Designing a minibinder for a DUF6318 domain-containing protein from Rothia

Target sequence: MSENSELGLYYSWAYASAGISYAMKTGDDTYIKQSGMTEGDQKLFKSIALLEETREGKYWEESGNFVYRLESDRPEKKGEEYSWPYQLQMFHGDFYVRNGEVHEIPENTDGWGQTVYSTGTLKARYLDGAWQMEGFFEGIATDVVGKPFDK

Starting binder: MEEIFKKLSKLIDEKLSDDQEYIKERAKINSEAILEVFSDDPEQIKRLLRRLFINVPQVEKEDLEKIIEEIN

The predicted pose of the binder on its target:
């Protein structure tokens, strides 16, 4: 994870991705904060995923799971910046609970719904002995991504 | 950014029907978060809002652009 290599970047990404999945289930962003994810991405995720409400038990989704998959075996490097395209599958499930009320999630497959597909590009630099990564939430949820995990 | 969010919320409410409550709520939550987190980076706000509304096709691109071009 701290190695200045493509493998080190891969493990840093894997650590951050696991931290996202954990936070989706628990509201606990400790591992995200310990990752190389930028402060901006951390703050954005905390807000859009309702992590504070989740931590307080006021919000939860039936599934609440994000799965990231890098689109290639290796990143592209330009200067000191690495670019690594990814696919994101967001599993929300059939319902969510907010403030004690159950709400149905629609079976929309080309936008927000029970399952949302997105793409993006991870941007990373090795700085001061650690990876700094951004772009975890800049993906596009479109039917063009469709079913990225069915290749 | 409060005024921009109010305009976006109104547009979302006008273009989506009452039975699309989940999509309305997600669009509003995410729009507010983008505006708050990146308040000092107008171009980042515009980029992320454009990406967000790809998943809300009921909101036409032209109507979205009229609102977000006010961001400076």

All structures and effects on binding described here came from computational prediction, not from experiments.

1. The first mutant put lysine in place of binder Ile23 and aspartate in place of Leu52. In the parent, meaning the best design so far, Ile23 rested against target Trp112 and Leu52 grazed it. Predicted binding strength was far lower than the parent's. The mutant could not be placed reliably on the target, so no contacts explained the loss.

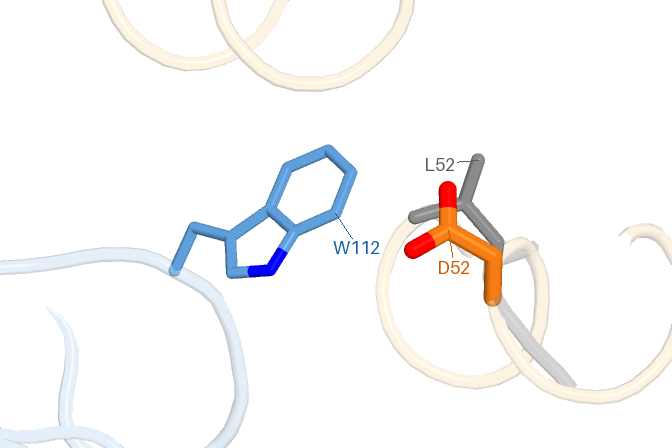
Aspartate in place of Leu52 near target Trp112, overlaid on the parent's pose, with the old side chain gray, the new one orange and the target blue. Only one of the repeated predictions is pictured each time, with dashes for its possible hydrogen bonds; the discussion ignores those that don't recur across predictions.

2. Next came glutamine in place of binder Arg26 and arginine in place of Ala27. Arg26 had hydrogen-bonded to the backbone of target Ile48 and leaned on Trp112, which Ala27 only brushed. Computationally, this mutant bound much less favorably than the parent. Its position was uncertain; the shorter glutamine may have been unable to reach both of arginine's partners.

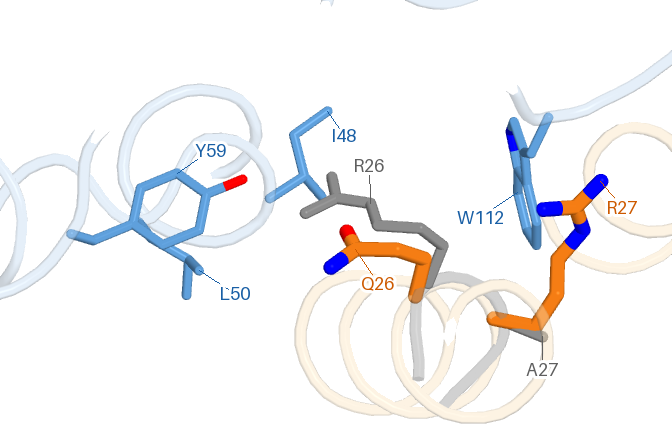
Glutamine at 26 and arginine at 27, overlaid on the parent's pose near target Ile48, Leu50, Tyr59 and Trp112.

3. This mutant had glutamine in place of binder Glu25, leucine in place of Ile29 and lysine in place of Asn55. Ile29 had nestled against target Ile48 and Leu50, while Glu25 lay just within reach of Arg98, and Asn55 of Trp112 and Thr142. The modelled complex appeared far less stable than the parent's. No dependable arrangement emerged. Altered branching at 29 or the lost negative charge near Arg98 could have contributed.

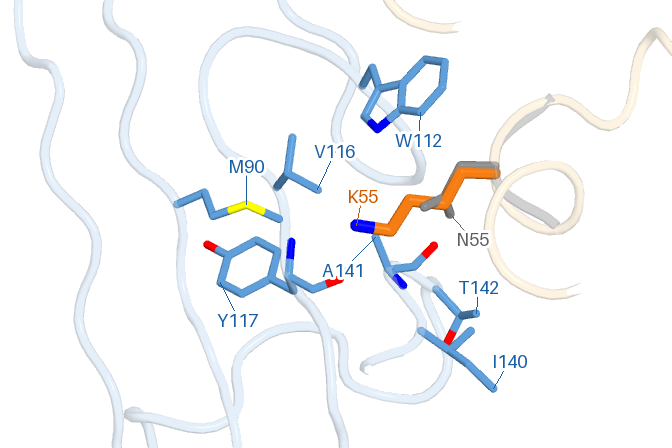
Lysine in place of Asn55, overlaid on the parent's pose near target Trp112, Ile140, Ala141 and Thr142.

4. The binder received leucine in place of Glu21, aspartate in place of Ala33 and valine in place of Ile54. Glu21 had skimmed target His103, Ala33 had lightly met Leu44, Ser47 and Ile48, and Ile54 had no lasting partner. The replacements shifted predicted binding sharply for the worse. The binding mode was unresolved, but aspartate may have been too bulky or too polar for the largely hydrophobic spot facing position 33.

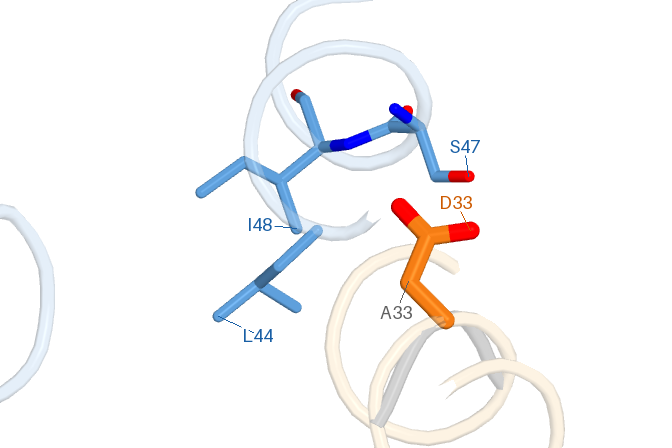
Aspartate in place of Ala33, overlaid on the parent's pose beside target Leu44, Ser47 and Ile48.

5. Here the binder took phenylalanine in place of both Tyr22 and Arg26, and tyrosine in place of Ile23. All three old residues had touched target Trp112; Tyr22 also met Tyr96, Ile105 and Pro106, and Arg26 bonded to the Ile48 backbone. Expected binding strength fell far below the parent's, and no trustworthy complex formed. Phenylalanine side chains cannot donate hydrogen bonds, so losing the link to Ile48 was one plausible cause.

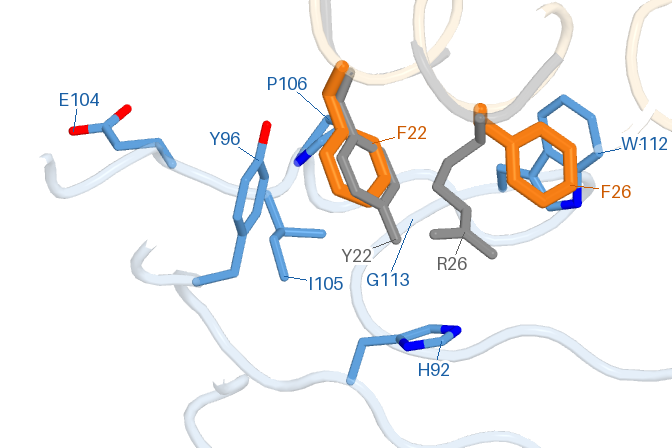
Phenylalanines at 22 and 26, overlaid on the parent's pose near target Tyr96, Ile105, Pro106 and Trp112.

6. This mutant carried leucine in place of binder Tyr22 and lysine in place of Arg51. Tyr22 had occupied the target patch around Tyr96 and Trp112, and Arg51 had lain against Glu138 in a salt bridge. In the calculation it bound far less favorably than the parent, with no settled position. Hydrophobicity and charge were retained, which suggested that the shape or reach of at least one old side chain mattered.

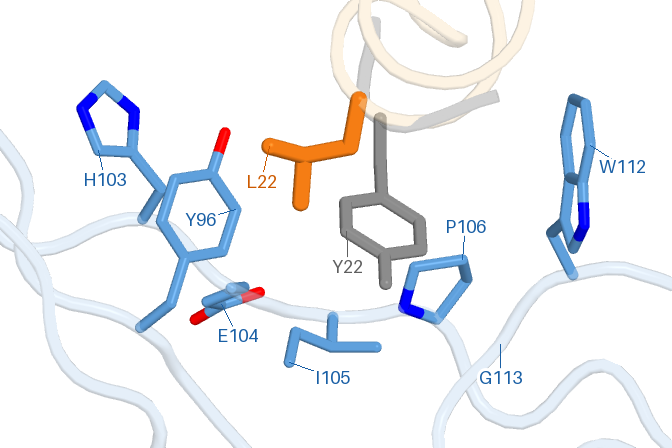
Leucine in place of Tyr22, overlaid on the parent's pose among target Tyr96, Ile105, Pro106 and Trp112.

7. The binder took lysine in place of Ile23, leucine in place of Ala27 and arginine in place of Gln44. Ile23 had rested on target Trp112, Ala27 had brushed it, and Gln44 had no regular partner. The modelled complex appeared far more stable than the parent's, and this mutant became the parent. Lys23 lay against target Trp112 and Asp110, hydrogen-bonding to the latter's backbone; Leu27 pressed on Trp112; and Arg44 formed a salt bridge with Glu134. Binder Tyr22 also gained target Gly113, and Val37 gained Gly40. Fuller cover of the tryptophan and positive charges near acidic residues probably helped, though no replacement could be credited alone. Lys23, also present in mutant 1, was evidently acceptable in this company.

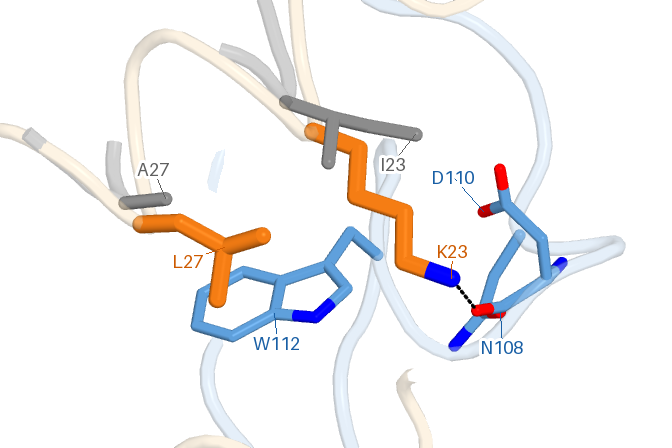
Lysine at 23 and leucine at 27 beside target Asn108, Asp110 and Trp112.

8. Next came phenylalanine in place of binder Arg26, leucine in place of Ile29 and aspartate in place of Asn30. Arg26 still joined the target's Ile48 backbone and Trp112, Asn30 touched Ile48, and Ile29 now only skimmed Ser47, Ile48, Leu50 and Arg98. These replacements moved predicted binding strongly in the unfavorable direction. No credible placement resulted. Removing arginine's hydrogen bond while putting a charge beside hydrophobic Ile48 may have been costly.

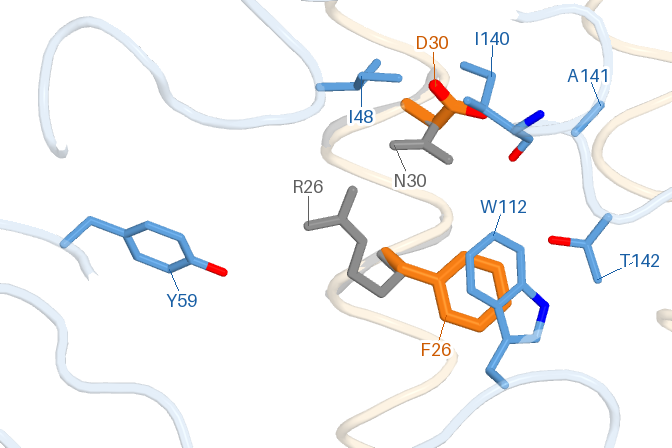
Phenylalanine at 26 and aspartate at 30, overlaid on the parent's pose near target Ile48, Tyr59 and Trp112.

9. This mutant had proline in place of binder Tyr22 and arginine in place of Asn30. Tyr22 had spanned target Tyr96, Ile105, Pro106, Trp112 and Gly113, while Asn30 adjoined Ile48. Binding strength was predicted to be much lower than the parent's, and the geometry was doubtful. Proline removed the aromatic ring and, lacking a backbone NH, may also have disturbed the binder's second helix.

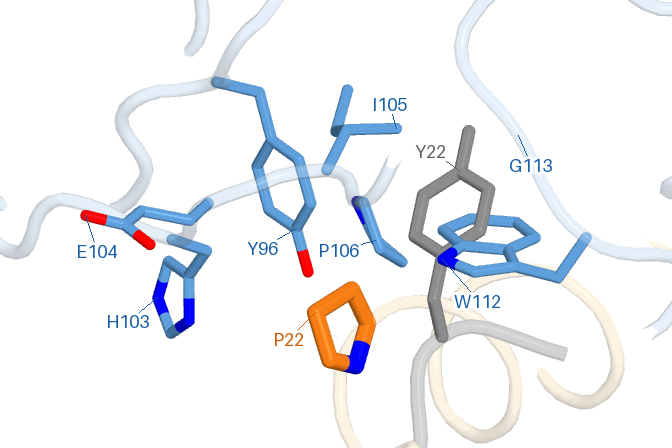
Proline in place of Tyr22, with target Tyr96, Ile105, Pro106, Trp112 and Gly113.

10. The binder received aspartate in place of Glu25, isoleucine in place of Val37 and tyrosine in place of Asn55. In this parent, Glu25 hydrogen-bonded to target Tyr96 and paired with Arg98, Val37 fitted against Gly40, Lys43 and Leu44, and Asn55 bonded to the Thr142 backbone and touched Val145. Computationally, the mutant bound far worse than the parent. Its placement was unreliable; a shorter acid might have missed its partners, or either larger residue might have crowded the interface.

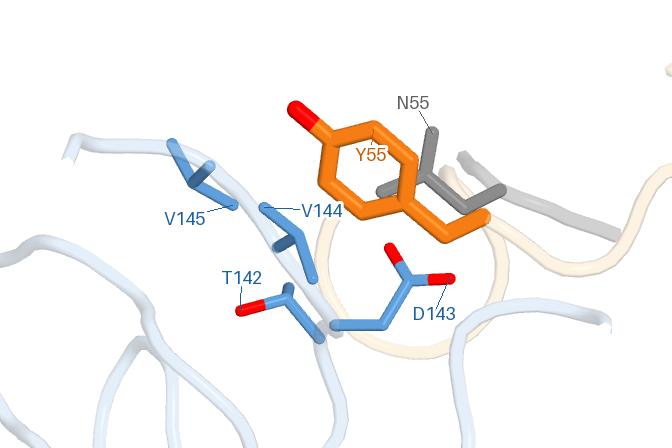
Tyrosine in place of Asn55, with target Thr142, Asp143, Val144 and Val145.

11. Here the replacements were methionine in place of binder Ala33 and tryptophan in place of Leu52. Ala33 had been in slight contact with target Leu44, Ser47 and Ile48, and Leu52 now lay against Trp112 and Ala141. The predicted complex looked much less stable than the parent's and had no well-defined arrangement. Both replacements added bulk, perhaps more than these sites could hold.

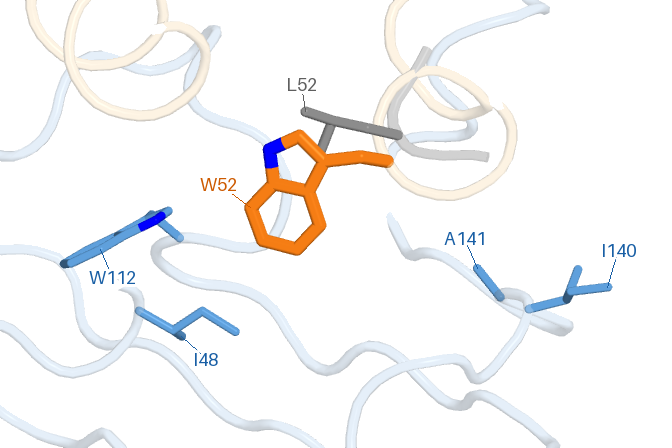
Tryptophan in place of Leu52, with target Ile48, Trp112, Ile140 and Ala141.

12. The binder took arginine in place of Lys23 and tryptophan in place of Phe38. Lys23 had touched target Asp110 and Trp112, bonding to the Asp110 backbone, and Phe38 had covered Gly40 and Leu44. The pair shifted computed binding heavily for the worse. Arg23 kept both neighbors but exchanged the backbone bond for a salt bridge with Asp110. Trp38 retained only Gly40, and binder Tyr22 lost target Gly113. The new salt bridge apparently did not make up for the looser fit.

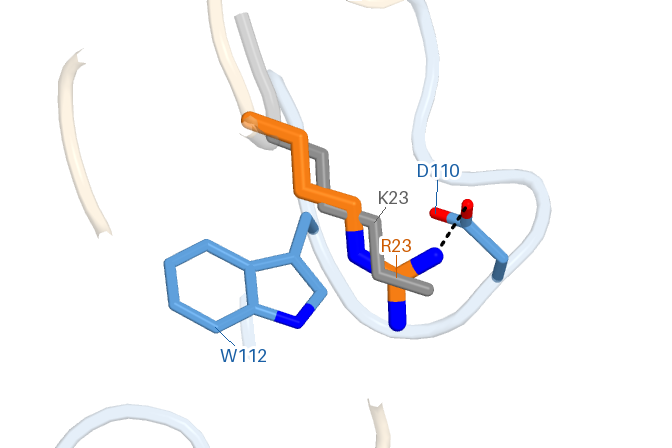
Arginine in place of Lys23 beside target Asp110 and Trp112.

13. This mutant carried tyrosine in place of both binder Phe38 and Arg51, and phenylalanine in place of Leu52. Phe38 had met target Gly40 and Leu44, Arg51 had a salt bridge with Asp143, and Leu52 had met Trp112 and Ala141. Predicted binding strength was far below the parent's. Tyr38 hydrogen-bonded to the Gly40 backbone but left Leu44, Tyr51 lay against Glu138 and Thr142, and Phe52 merely grazed Phe137 and Ile140. Binder Leu48 gained target Glu138, while Asn55 lost its bond to Thr142. Giving up a charge pair and the contacts with Leu44 and Trp112 probably outweighed the gains.

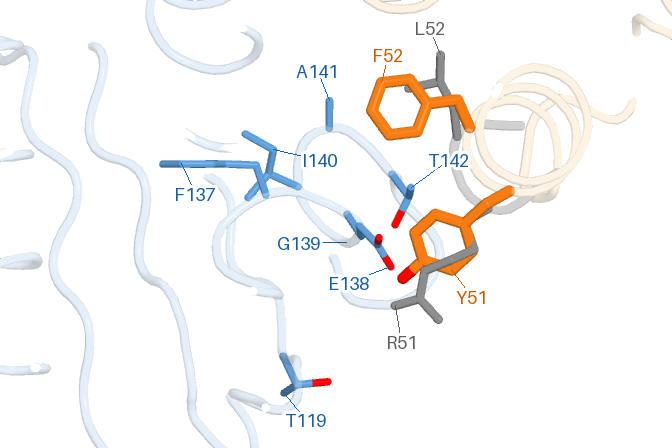
Tyrosine at 51 and phenylalanine at 52 near target Phe137, Glu138, Ile140 and Thr142.

14. Next came threonine in place of binder Tyr22, arginine in place of Leu27 and leucine in place of Ala33. Tyr22 had filled its patch beside target Trp112, Leu27 had leaned on that tryptophan, and Ala33 had skirted Leu44, Ser47 and Ile48. In the model, this mutant bound much more poorly than the parent and found no convincing position. Reduced hydrophobic cover for Trp112 and crowding at 33 were both possible causes.

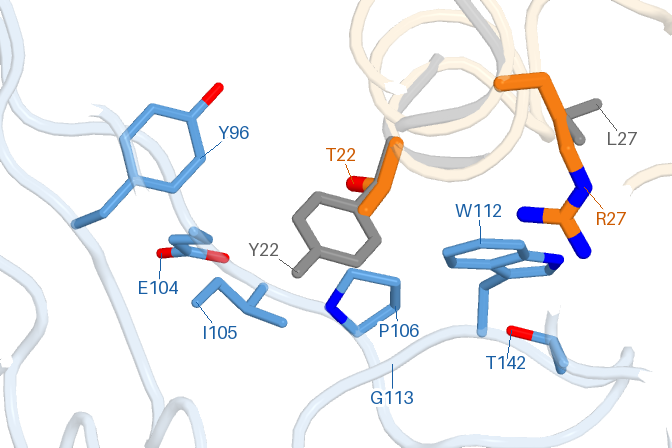
Threonine at 22 and arginine at 27, overlaid on the parent's pose near target Tyr96, Ile105, Pro106 and Trp112.

15. The binder received aspartate in place of both Leu52 and Glu69. Leu52 had touched target Trp112 and Ala141, whereas Glu69 had no persistent contact. The modelled complex appeared more stable than the parent's, and this mutant became the parent. Asp52 kept Trp112, and Asp69 stayed clear of the target. Binder Arg44 switched from target Glu134 to Glu138, Leu48 also reached Glu138, and Arg51 traded its Asp143 salt bridge for a hydrogen bond to the Phe137 backbone. Lys23 lost its backbone bond to target Asp110. The gain may have come from the binder's third helix settling around Glu138. Lys23 and Asp52, together unfavorable in mutant 1, now coexisted, so their effect seemed to depend on the surrounding sequence.

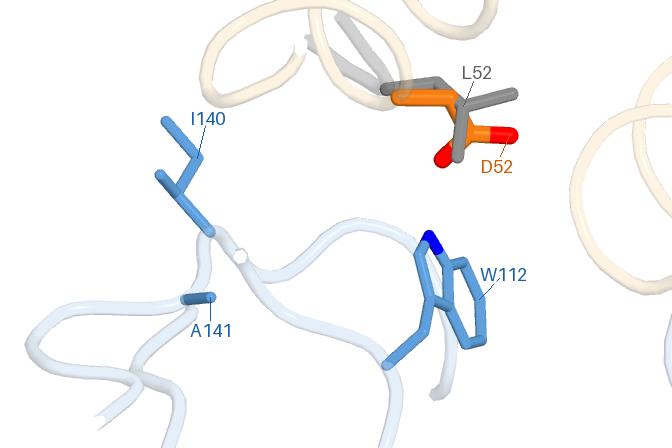
Aspartate in place of Leu52 near target Trp112, Ile140 and Ala141.

16. This mutant had arginine in place of binder Tyr22, lysine in place of Arg26 and leucine in place of Ile34. Tyr22 and Arg26 had retained their contacts around target Trp112, including Arg26's bond to the Ile48 backbone, and Ile34 had glanced off Leu44. The replacements shifted predicted binding steeply downward and left the orientation undetermined. Flexible charged chains were probably poor substitutes for tyrosine's ring and arginine's flat guanidinium group.

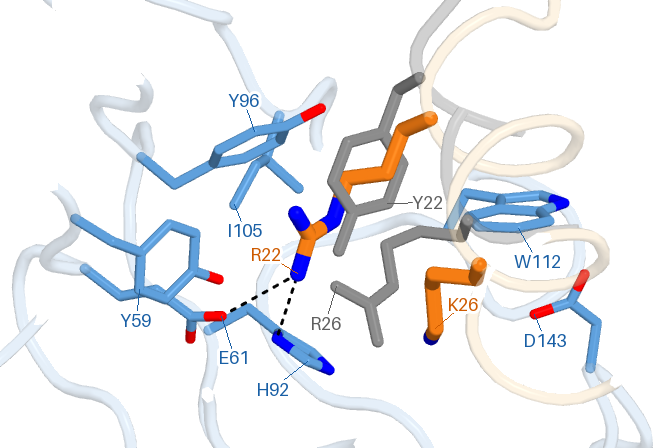
Arginine at 22 and lysine at 26, overlaid on the parent's pose near target Tyr59, Tyr96, Ile105 and Trp112.

17. The binder took lysine in place of Leu48 and leucine in place of Ile71. Leu48 had rested against target Glu138, and Ile71 had no stable partner. Computed binding strength was far lower than the parent's. The binder moved on the target, with Lys48 forming salt bridges to Glu62 and Asp94 and Leu71 remaining unengaged. Binder Ile29 lost target Leu50, and Arg44 lost its salt bridges to Asp41 and Glu138. The new charge may have drawn the binder toward another acidic patch at the expense of its existing fit.

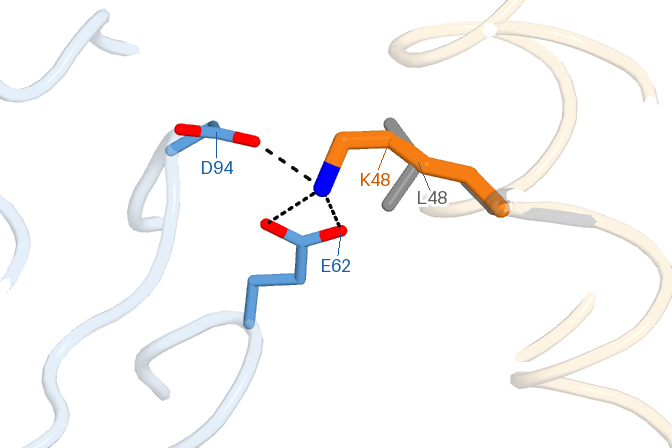
Lysine in place of Leu48 with target Glu62 and Asp94, the parent being overlaid on the new pose.

Mutant 15 was the best design overall, carrying Lys23, Leu27, Arg44, Asp52 and Asp69. Its interface was modelled with confidence, and its predicted binding was far better than the starting binder's.

Final binder: MEEIFKKLSKLIDEKLSDDQEYKKERLKINSEAILEVFSDDPERIKRLLRRDFINVPQVEKEDLEKIIDEIN

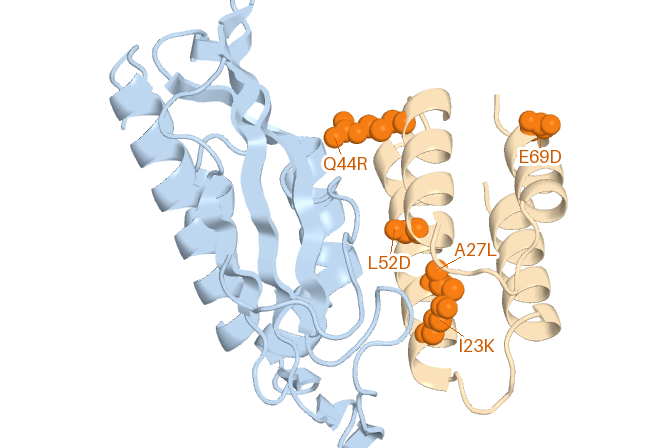
The final complex, with the target pale blue, the binder pale orange and side chains differing from the start shown as orange spheres.

Because replacements always came in groups, the preferences at single positions remained inferences. Around target Trp112, the predictions favored an aromatic tyrosine at binder position 22, also reaching Tyr96, Ile105 and Pro106, and an arginine at 26 bonding to the Ile48 backbone. Lysine at 23 lay along Trp112 and formed a salt bridge with Asp110 in the final model, where binder Asp52 also touched Trp112 and Asn55 touched Asp110. Leucine at 27 arrived with the largest gain, though it was not among the final model's main contacts.

Further along the second helix, the predictions favored glutamate at 25 for target Arg98, isoleucine at 29 for Leu50, a small alanine at 33, and hydrophobic Val37 and Phe38 against target Gly40 and Leu44. On the third helix they favored arginines at 44, 47 and 51 and leucine at 48, gathered around target Glu138, with Arg44 also reaching Asp41 and Arg51 bonding to the backbones of Phe137 and Gly139.

The predictions disfavored mutants that replaced binder Tyr22 or Arg26, enlarged positions 33 or 38, put an aromatic ring at 52 or placed lysine at 48. Even conservative replacements appeared in poorly ranked mutants, and new salt bridges did not rescue designs that lost their existing fit.